A helical minibinder against a DUF5655 domain-containing protein

The surface that this binder covers on its target, a DUF5655 domain-containing protein, is mostly helical, with charged side chains set among aromatic and aliphatic ones. The binder has 79 residues and meets it mainly with its first two helices. All structures and outcomes here are a model's predictions, not laboratory measurements.

Target sequence: MSEDSFFLECDRISQAVDAVQYERMRWAKTEGPMLARLVELAQAAIAERSEFEWTEEGATSDIKRFVLKVHSNRVAGLVLWLDQGHAMATIEEIGRSRYGVTPGDPIRADFALVDEAWMAATLQALFARIRF

Starting binder sequence: MSEEEIDELFDEAFDLADERSERSGISEFALMARMGNVAWGLIYAAKRAGKPITKEEIMRALEELVDEMERAHEEARRQ

In silico complex, binder last:
Amino acid sequence: MSEDSFFLECDRISQAVDAVQYERMRWAKTEGPMLARLVELAQAAIAERSEFEWTEEGATSDIKRFVLKVHSNRVAGLVLWLDQGHAMATIEEIGRSRYGVTPGDPIRADFALVDEAWMAATLQALFARIRF
Amino acid sequence: MSEEEIDELFDEAFDLADERSERSGISEFALMARMGNVAWGLIYAAKRAGKPITKEEIMRALEELVDEMERAHEEARRQ
Repeated sequence: MSEDSFFLECDRISQAVDAVQYERMRWAKTEGPMLARLVELAQAAIAERSEFEWTEEGATSDIKRFVLKVHSNRVAGLVLWLDQGHAMATIEEIGRSRYGVTPGDPIRADFALVDEAWMAATLQALFARIRF
Repeated sequence: MSEEEIDELFDEAFDLADERSERSGISEFALMARMGNVAWGLIYAAKRAGKPITKEEIMRALEELVDEMERAHEEARRQ
């Protein structure tokens, strides 16, 4: 292997690892906090519905997760992430819960278009998936 | 840029988005989405090029971006 070919492979590996680190940093410093803030604003908008509560639980380096509680019962999990510049949102079942979730594709939007209205519409659509 | 400098940059960027949103009516989330994309683009491009970039240089670019967004928003309101 020539010296030039070896360095080209080093560059390829370095850039691939760097790209993953870049995405994680973007999520940690920008997109994740923005989406979490939108959930907080949505929670504030229904503050008079005191039986509804969100708690951030189970976040990882690449997702945000909120548990919906109603009358202190854990009902469903909201999961948010970023995929190639798109905000992604879904709702998931919580294990051993009596509440199910109708399957559906994650809701996605170009991150440049994400705002309070988008989050409200998204939560409404995801809540409609919760089954009793 | 160090992780500390990146933290300071985004603290300032979020503050700028909040302030400019309040005066212009543009959603702070619309501002931050565009600002974040530009800032991370500059950080990544500088890193790949092996050339230093400062927080102050990035913040100047973000202010110019927001100025342009405010001008575009004002023009859209007149129509």

At the start, the binder's first helix offers Glu3, Asp7 and Phe10 to target Lys29, and Phe14 to target Met34. On its second helix, Phe29 lies against target Met34, Arg37, Leu38 and Leu41, while Trp40 and Tyr44 meet target Tyr22. Each variant is made from the running best, initially this design, and compared with it.

Mutating glutamate 28 to lysine and arginine 48 to glycine is predicted to reduce affinity for the target. A salt bridge with target Arg37 becomes an encounter between positive charges, and a faint contact with target Gln15 disappears. Repulsion is a plausible cause, though glycine may also weaken the helix.

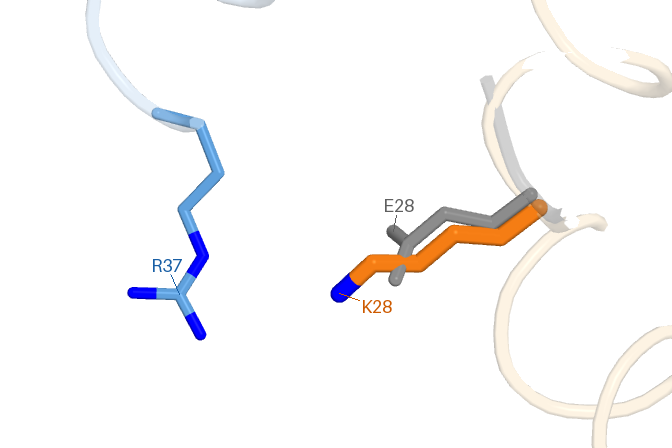
Glutamate 28 to lysine beside target Arg37, with the old side chain gray, the new one orange and the target blue. Each close-up shows one of several predicted models, with close polar atoms joined by dashes; the description keeps to bonds found in a majority of the models.

Relative to the running best, tyrosine 44 to aspartate with arginine 48 to alanine strongly disfavors the predicted complex. The model cannot place this variant with confidence. Binder Tyr44 had rested on target Tyr22, whereas Arg48 only grazed Gln15, so the lost ring is the likelier cause.

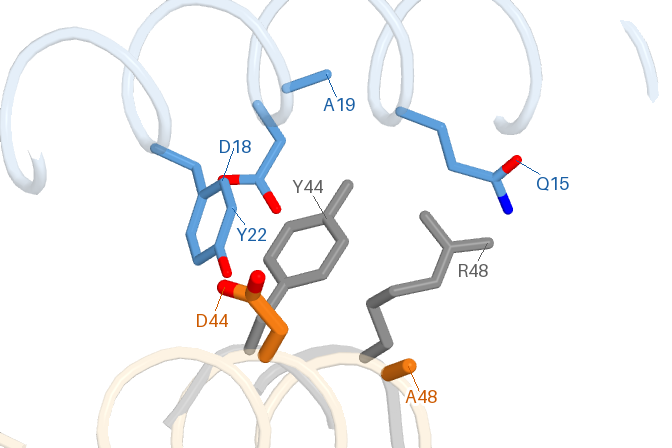
Tyrosine 44 to aspartate and arginine 48 to alanine, overlaid on the earlier pose near target Gln15, Asp18 and Tyr22.

Per the model, phenylalanine 29 to histidine probably lowers affinity sharply. Of the phenylalanine's contacts with target Met34, Arg37, Leu38, Leu41 and Glu116, histidine keeps only Arg37, and the binder shifts. A polar ring appears ill suited to this largely hydrophobic patch.

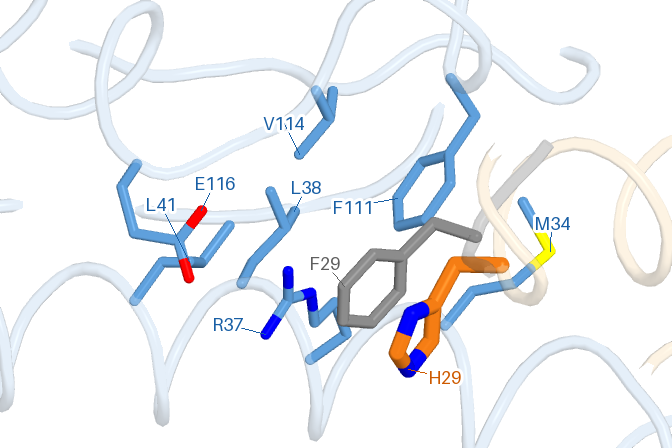
Phenylalanine 29 to histidine among target Met34, Arg37, Leu38 and Leu41.

With alanine 30 to glycine, the binder is predicted to bind far less tightly. The alanine has no steady target contact, yet the variant finds no reliable pose. Contacts do not explain this; glycine's flexibility may unsettle the second helix.

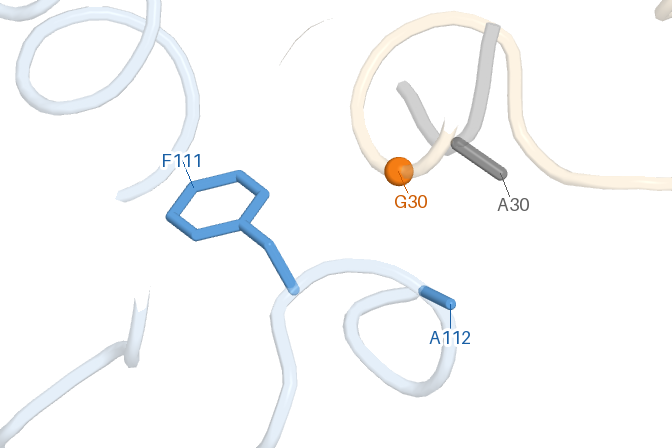
Alanine 30 to glycine near target Phe111 and Ala112.

The phenylalanine 14 to tyrosine substitution is roughly neutral for predicted affinity. Packing on target Met34 gives way to glancing contacts with Lys29, Thr30, Pro33 and Met34, suggesting that close packing here is dispensable. The starting design remains the running best.

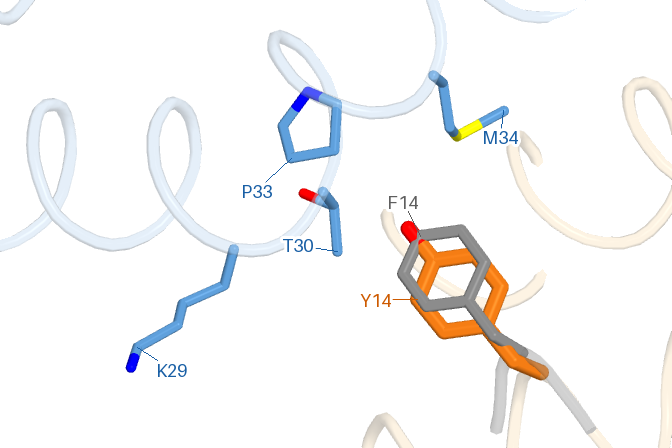
Phenylalanine 14 to tyrosine near target Lys29, Thr30, Pro33 and Met34.

Relative to the running best, methionine 32 to lysine seems to favor the modelled complex. Lysine still lies against target Met34, presumably using its hydrocarbon stem while its charge faces water. Binder Glu3 and Ile6 gain packing on target Lys29, and Phe10 on Thr30, although binder Phe29 loses Met34. The benefit may come from this reseating, and Lys32 is carried forward.

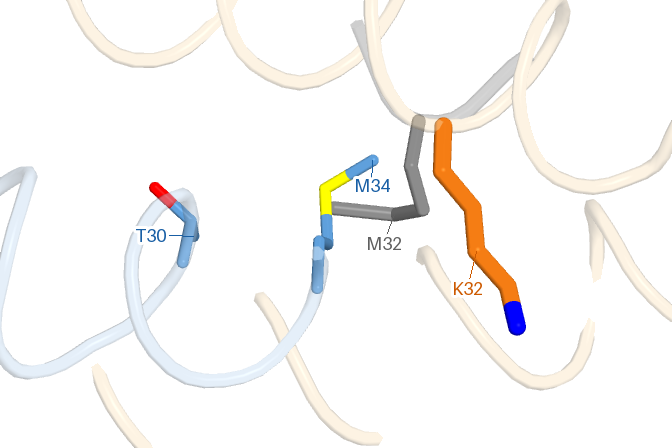
Methionine 32 to lysine beside target Thr30 and Met34.

Per the model, alanine 33 to valine with tryptophan 40 to tyrosine probably lowers affinity greatly. No dependable pose emerges. Binder Ala33 had touched target Phe111 and Ala112, while Trp40 had spanned Tyr22, Met25, Arg26, Lys29 and Thr30, hydrogen bonding to Thr30 and the Tyr22 backbone. Either the smaller ring or the branched valine could be responsible.

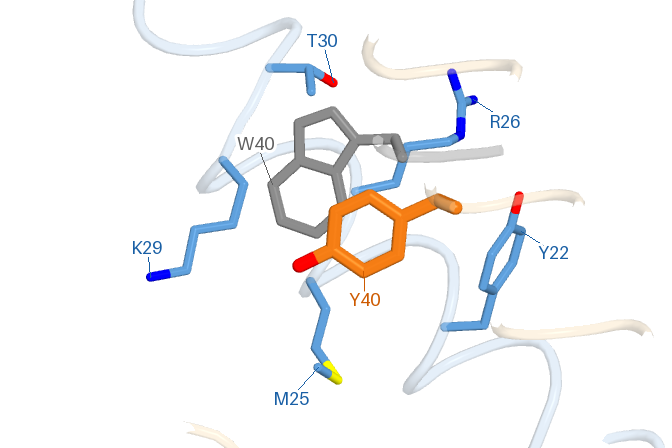
Tryptophan 40 to tyrosine against target Tyr22, Met25, Arg26, Lys29 and Thr30.

With phenylalanine 29 to valine, the binder appears to bind less tightly in the model. Valine reaches only target Leu38, giving up Arg37, Leu41, Asp115 and Glu116. New contacts nearby, including a salt bridge from binder Glu28 to target Arg37, do not compensate. The position seems to need reach as well as hydrophobicity.

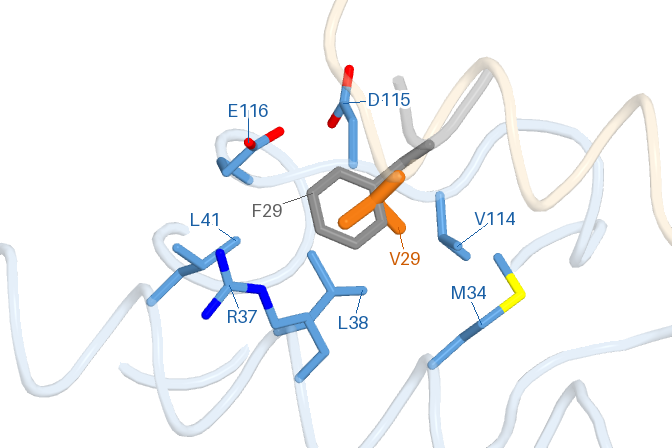
Phenylalanine 29 to valine near target Arg37, Leu38, Leu41 and Glu116.

The phenylalanine 10 to methionine substitution enhances predicted affinity. The ring had packed on target Thr30, whereas methionine only brushes Lys29 and Thr30. Binder Asn37 gains a hydrogen bond to target Arg26, while Trp40 and Lys47 lose some packing. The contacts offer no clear explanation, though a flexible chain may let the helices settle better. Met10 joins the running best.

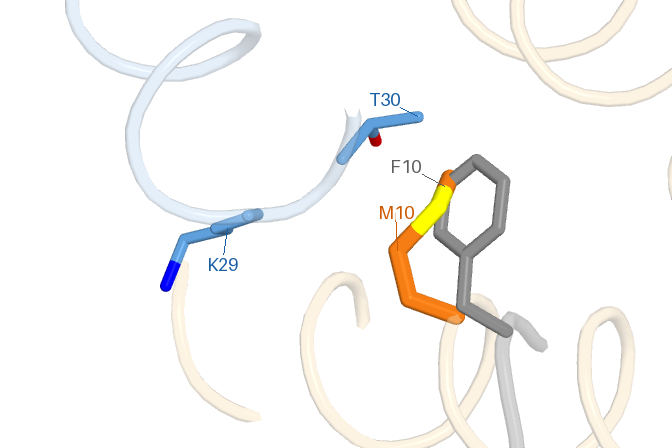
Phenylalanine 10 to methionine beside target Lys29 and Thr30.

Relative to the running best, tryptophan 40 to tyrosine with tyrosine 44 to serine heavily disfavors the computed complex. The binder's placement becomes uncertain. Both original rings had lain on target Tyr22, so shrinking them together probably removes too much cover from that helix.

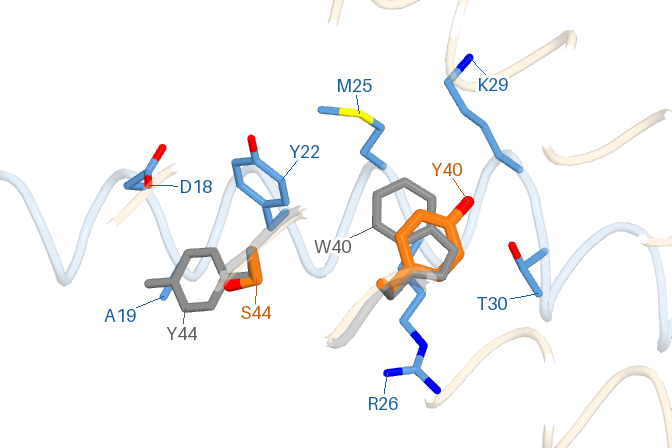
Tryptophan 40 to tyrosine and tyrosine 44 to serine, overlaid on the earlier pose around target Ala19, Tyr22 and Arg26.

Per the model, glutamate 3 to leucine with alanine 33 to isoleucine probably lowers affinity severely. Position 3 abandons its salt bridge with target Lys29 for Gln21, Tyr22 and Met25, and position 33 trades target Phe111 for Met34 and Ala112. Binder Trp40 loses its packing on Tyr22 and Lys29. The new hydrophobic contacts apparently displace better ones, though neither mutation can be singled out.

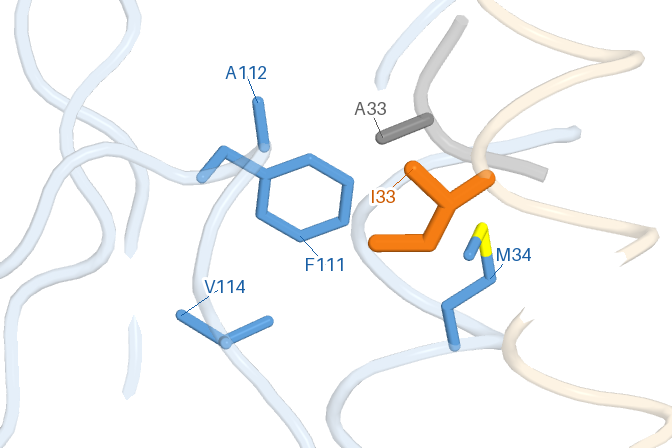
Alanine 33 to isoleucine near target Met34, Phe111 and Ala112.

With phenylalanine 14 to glutamate and tryptophan 40 to tyrosine, the binder is expected to bind much less tightly. No convincing pose remains. The pair replaces a ring on target Thr30 and Met34 with a charge and removes the indole that hydrogen bonds to Thr30; both may contribute.

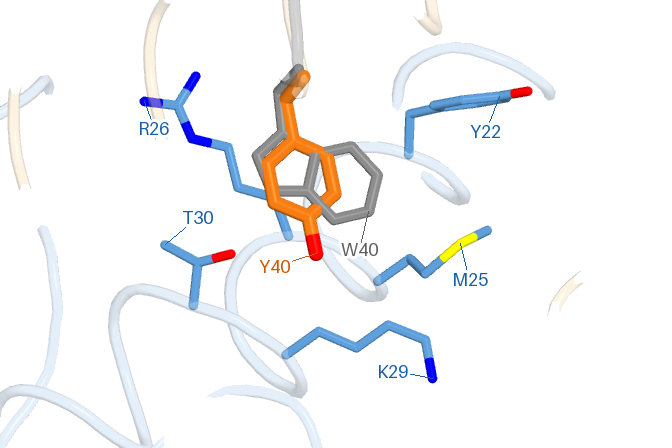
Tryptophan 40 to tyrosine, overlaid on the earlier pose near target Tyr22, Arg26 and Thr30.

The alanine 33 to glutamine substitution reduces predicted affinity. Glutamine keeps the contact with target Phe111, adds Ala112, and hydrogen bonds to the backbone of Phe111 and Val114. These bonds may fail to repay the cost of stripping water from an amide and immobilizing a flexible chain.

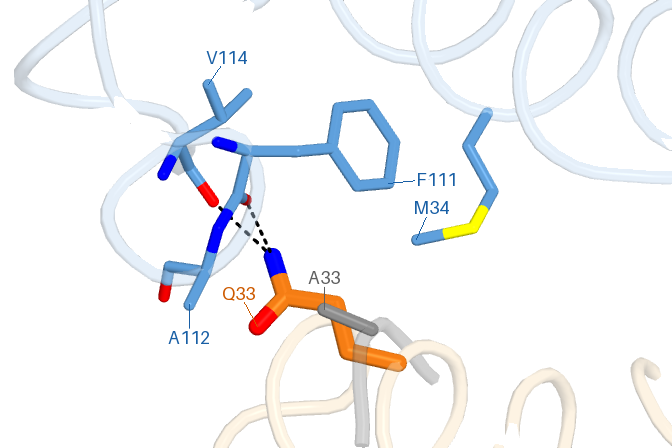
Alanine 33 to glutamine beside target Phe111, Ala112 and Val114.

Relative to the running best, alanine 33 to tyrosine with asparagine 37 to aspartate seems to favor the modelled complex. Tyrosine extends from target Phe111 to Gly85, and aspartate turns a hydrogen bond with target Arg26 into a salt bridge. Binder Ser27 also engages the Phe111 backbone and Ala112. Both added ring surface and charge pairing could help, but their shares are unknown. Both mutations are carried forward.

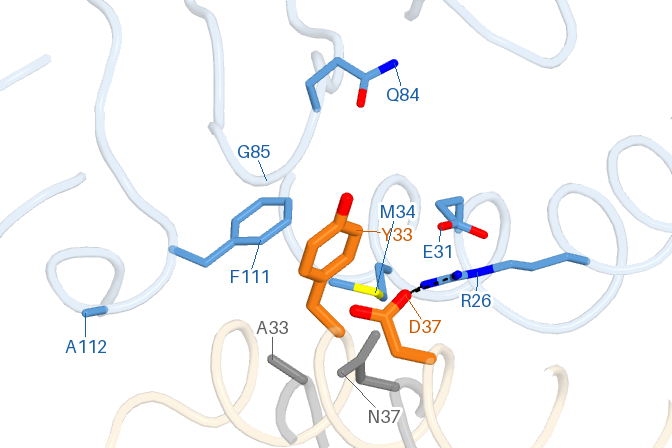
Alanine 33 to tyrosine and asparagine 37 to aspartate near target Arg26, Gly85 and Phe111.

Per the model, phenylalanine 14 to arginine probably does little to affinity. Packing on target Thr30, Pro33 and Met34 is exchanged for a hydrogen bond to the Lys29 backbone, apparently an even trade. The running best keeps Phe14.

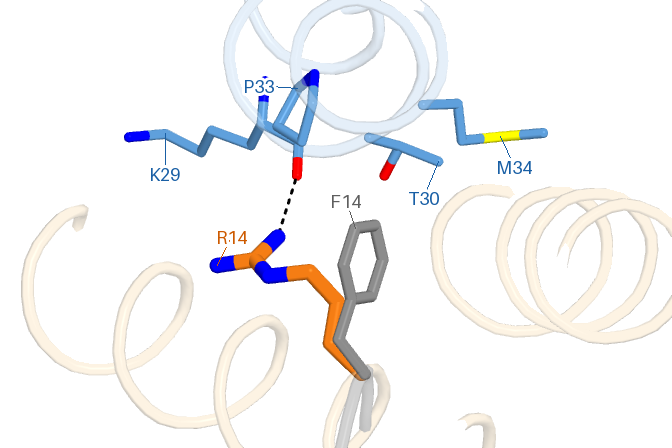
Phenylalanine 14 to arginine near target Lys29, Thr30, Pro33 and Met34.

With tryptophan 40 to tyrosine and isoleucine 43 to leucine, the binder appears to bind less tightly in the prediction. Tyrosine retains target Met25, Arg26 and Lys29 but loses Tyr22 and the Thr30 hydrogen bond, while leucine only skims Tyr22. Binder Glu3 and Ile6 also release Lys29. Tyrosine seems an incomplete substitute for the indole, although it is never tested alone.

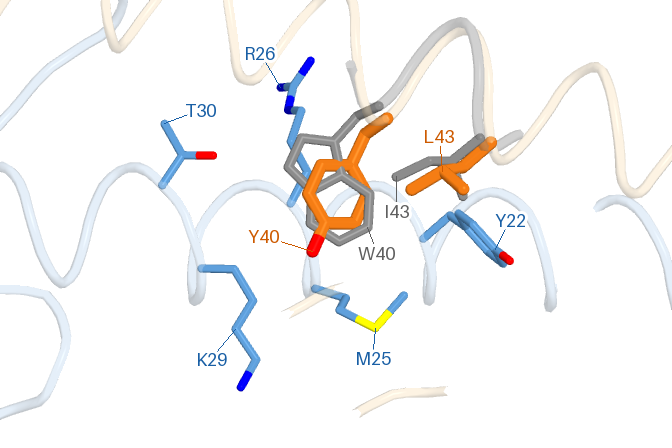
Tryptophan 40 to tyrosine and isoleucine 43 to leucine near target Tyr22, Arg26 and Thr30.

The tyrosine 44 to aspartate substitution greatly reduces predicted affinity. The ring had covered target Asp18 and Tyr22; aspartate hardly reaches Tyr22, and binder Lys47 loses that contact too. Lost packing probably matters, perhaps compounded by a negative charge near Asp18. This mutation could by itself account for the earlier result with arginine 48 to alanine.

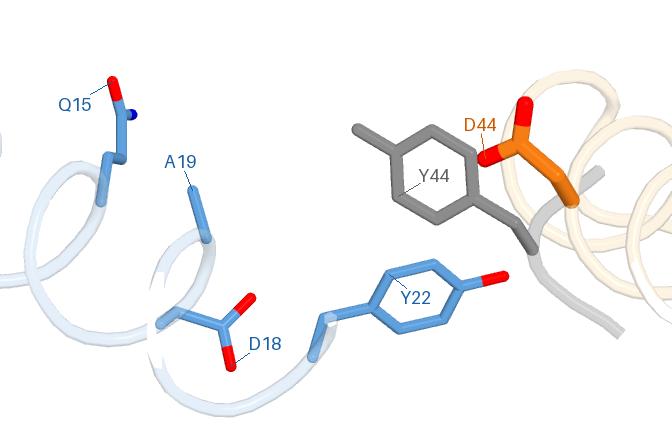
Tyrosine 44 to aspartate near target Asp18, Ala19 and Tyr22.

Relative to the running best, methionine 10 to phenylalanine with glutamate 28 to lysine strongly disfavors the predicted complex. Position 10 still touches target Lys29, but binder Glu3 loses its salt bridge there, and Lys28 brings a like charge to target Arg37. Reversing an earlier gain and replacing attraction with repulsion probably both contribute.

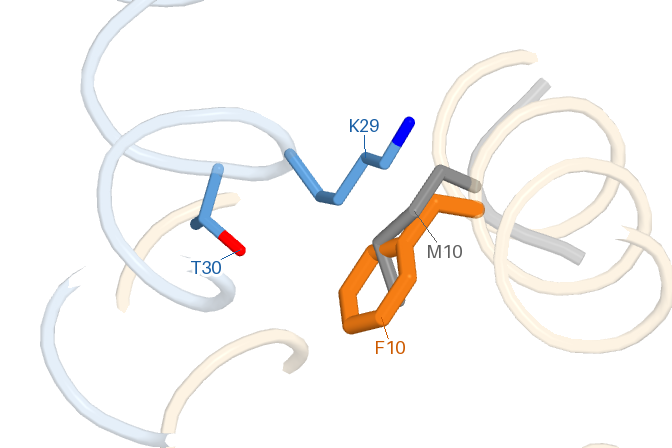
Methionine 10 to phenylalanine beside target Lys29 and Thr30.

The best design overall carries phenylalanine 10 to methionine, methionine 32 to lysine, alanine 33 to tyrosine and asparagine 37 to aspartate. It is predicted to bind far better than the start, with a confidently modelled interface.

Final binder sequence: MSEEEIDELMDEAFDLADERSERSGISEFALKYRMGDVAWGLIYAAKRAGKPITKEEIMRALEELVDEMERAHEEARRQ

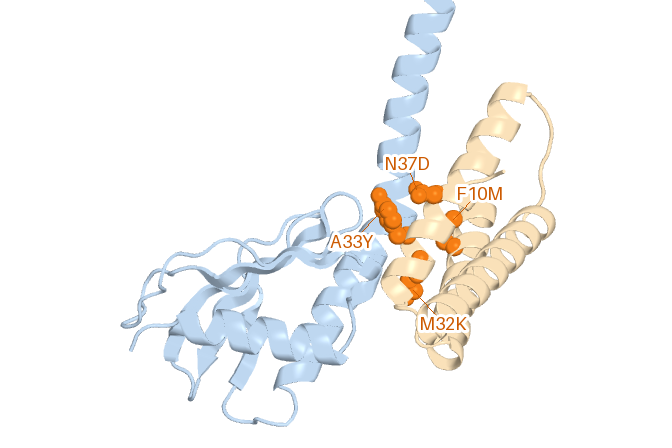
The final complex, with the target pale blue, the binder pale orange and the side chains that differ from the start as orange spheres.

The predictions favor a binder with large aromatic anchors: Phe29 on the patch around target Leu38 and Leu41, Trp40 stretching from target Tyr22 to Thr30, and Tyr44 on target Asp18 and Tyr22. Around them, the favored design meets the target's charges with opposite ones: binder Glu3 and Asp7 at target Lys29, Glu28 at Arg37, Asp37 at Arg26, and Lys47 at Asp18. Methionine is preferred at binder position 10, lysine at 32, and tyrosine at 33 in company with Asp37, while position 14 tolerates tyrosine or arginine.

The predictions argue against smaller or more polar replacements for the anchors, glycine at binder position 30 and glutamine at 33. Lysine facing target Arg37 and valine or isoleucine at binder position 33 also look unfavorable, though they appear only alongside other mutations.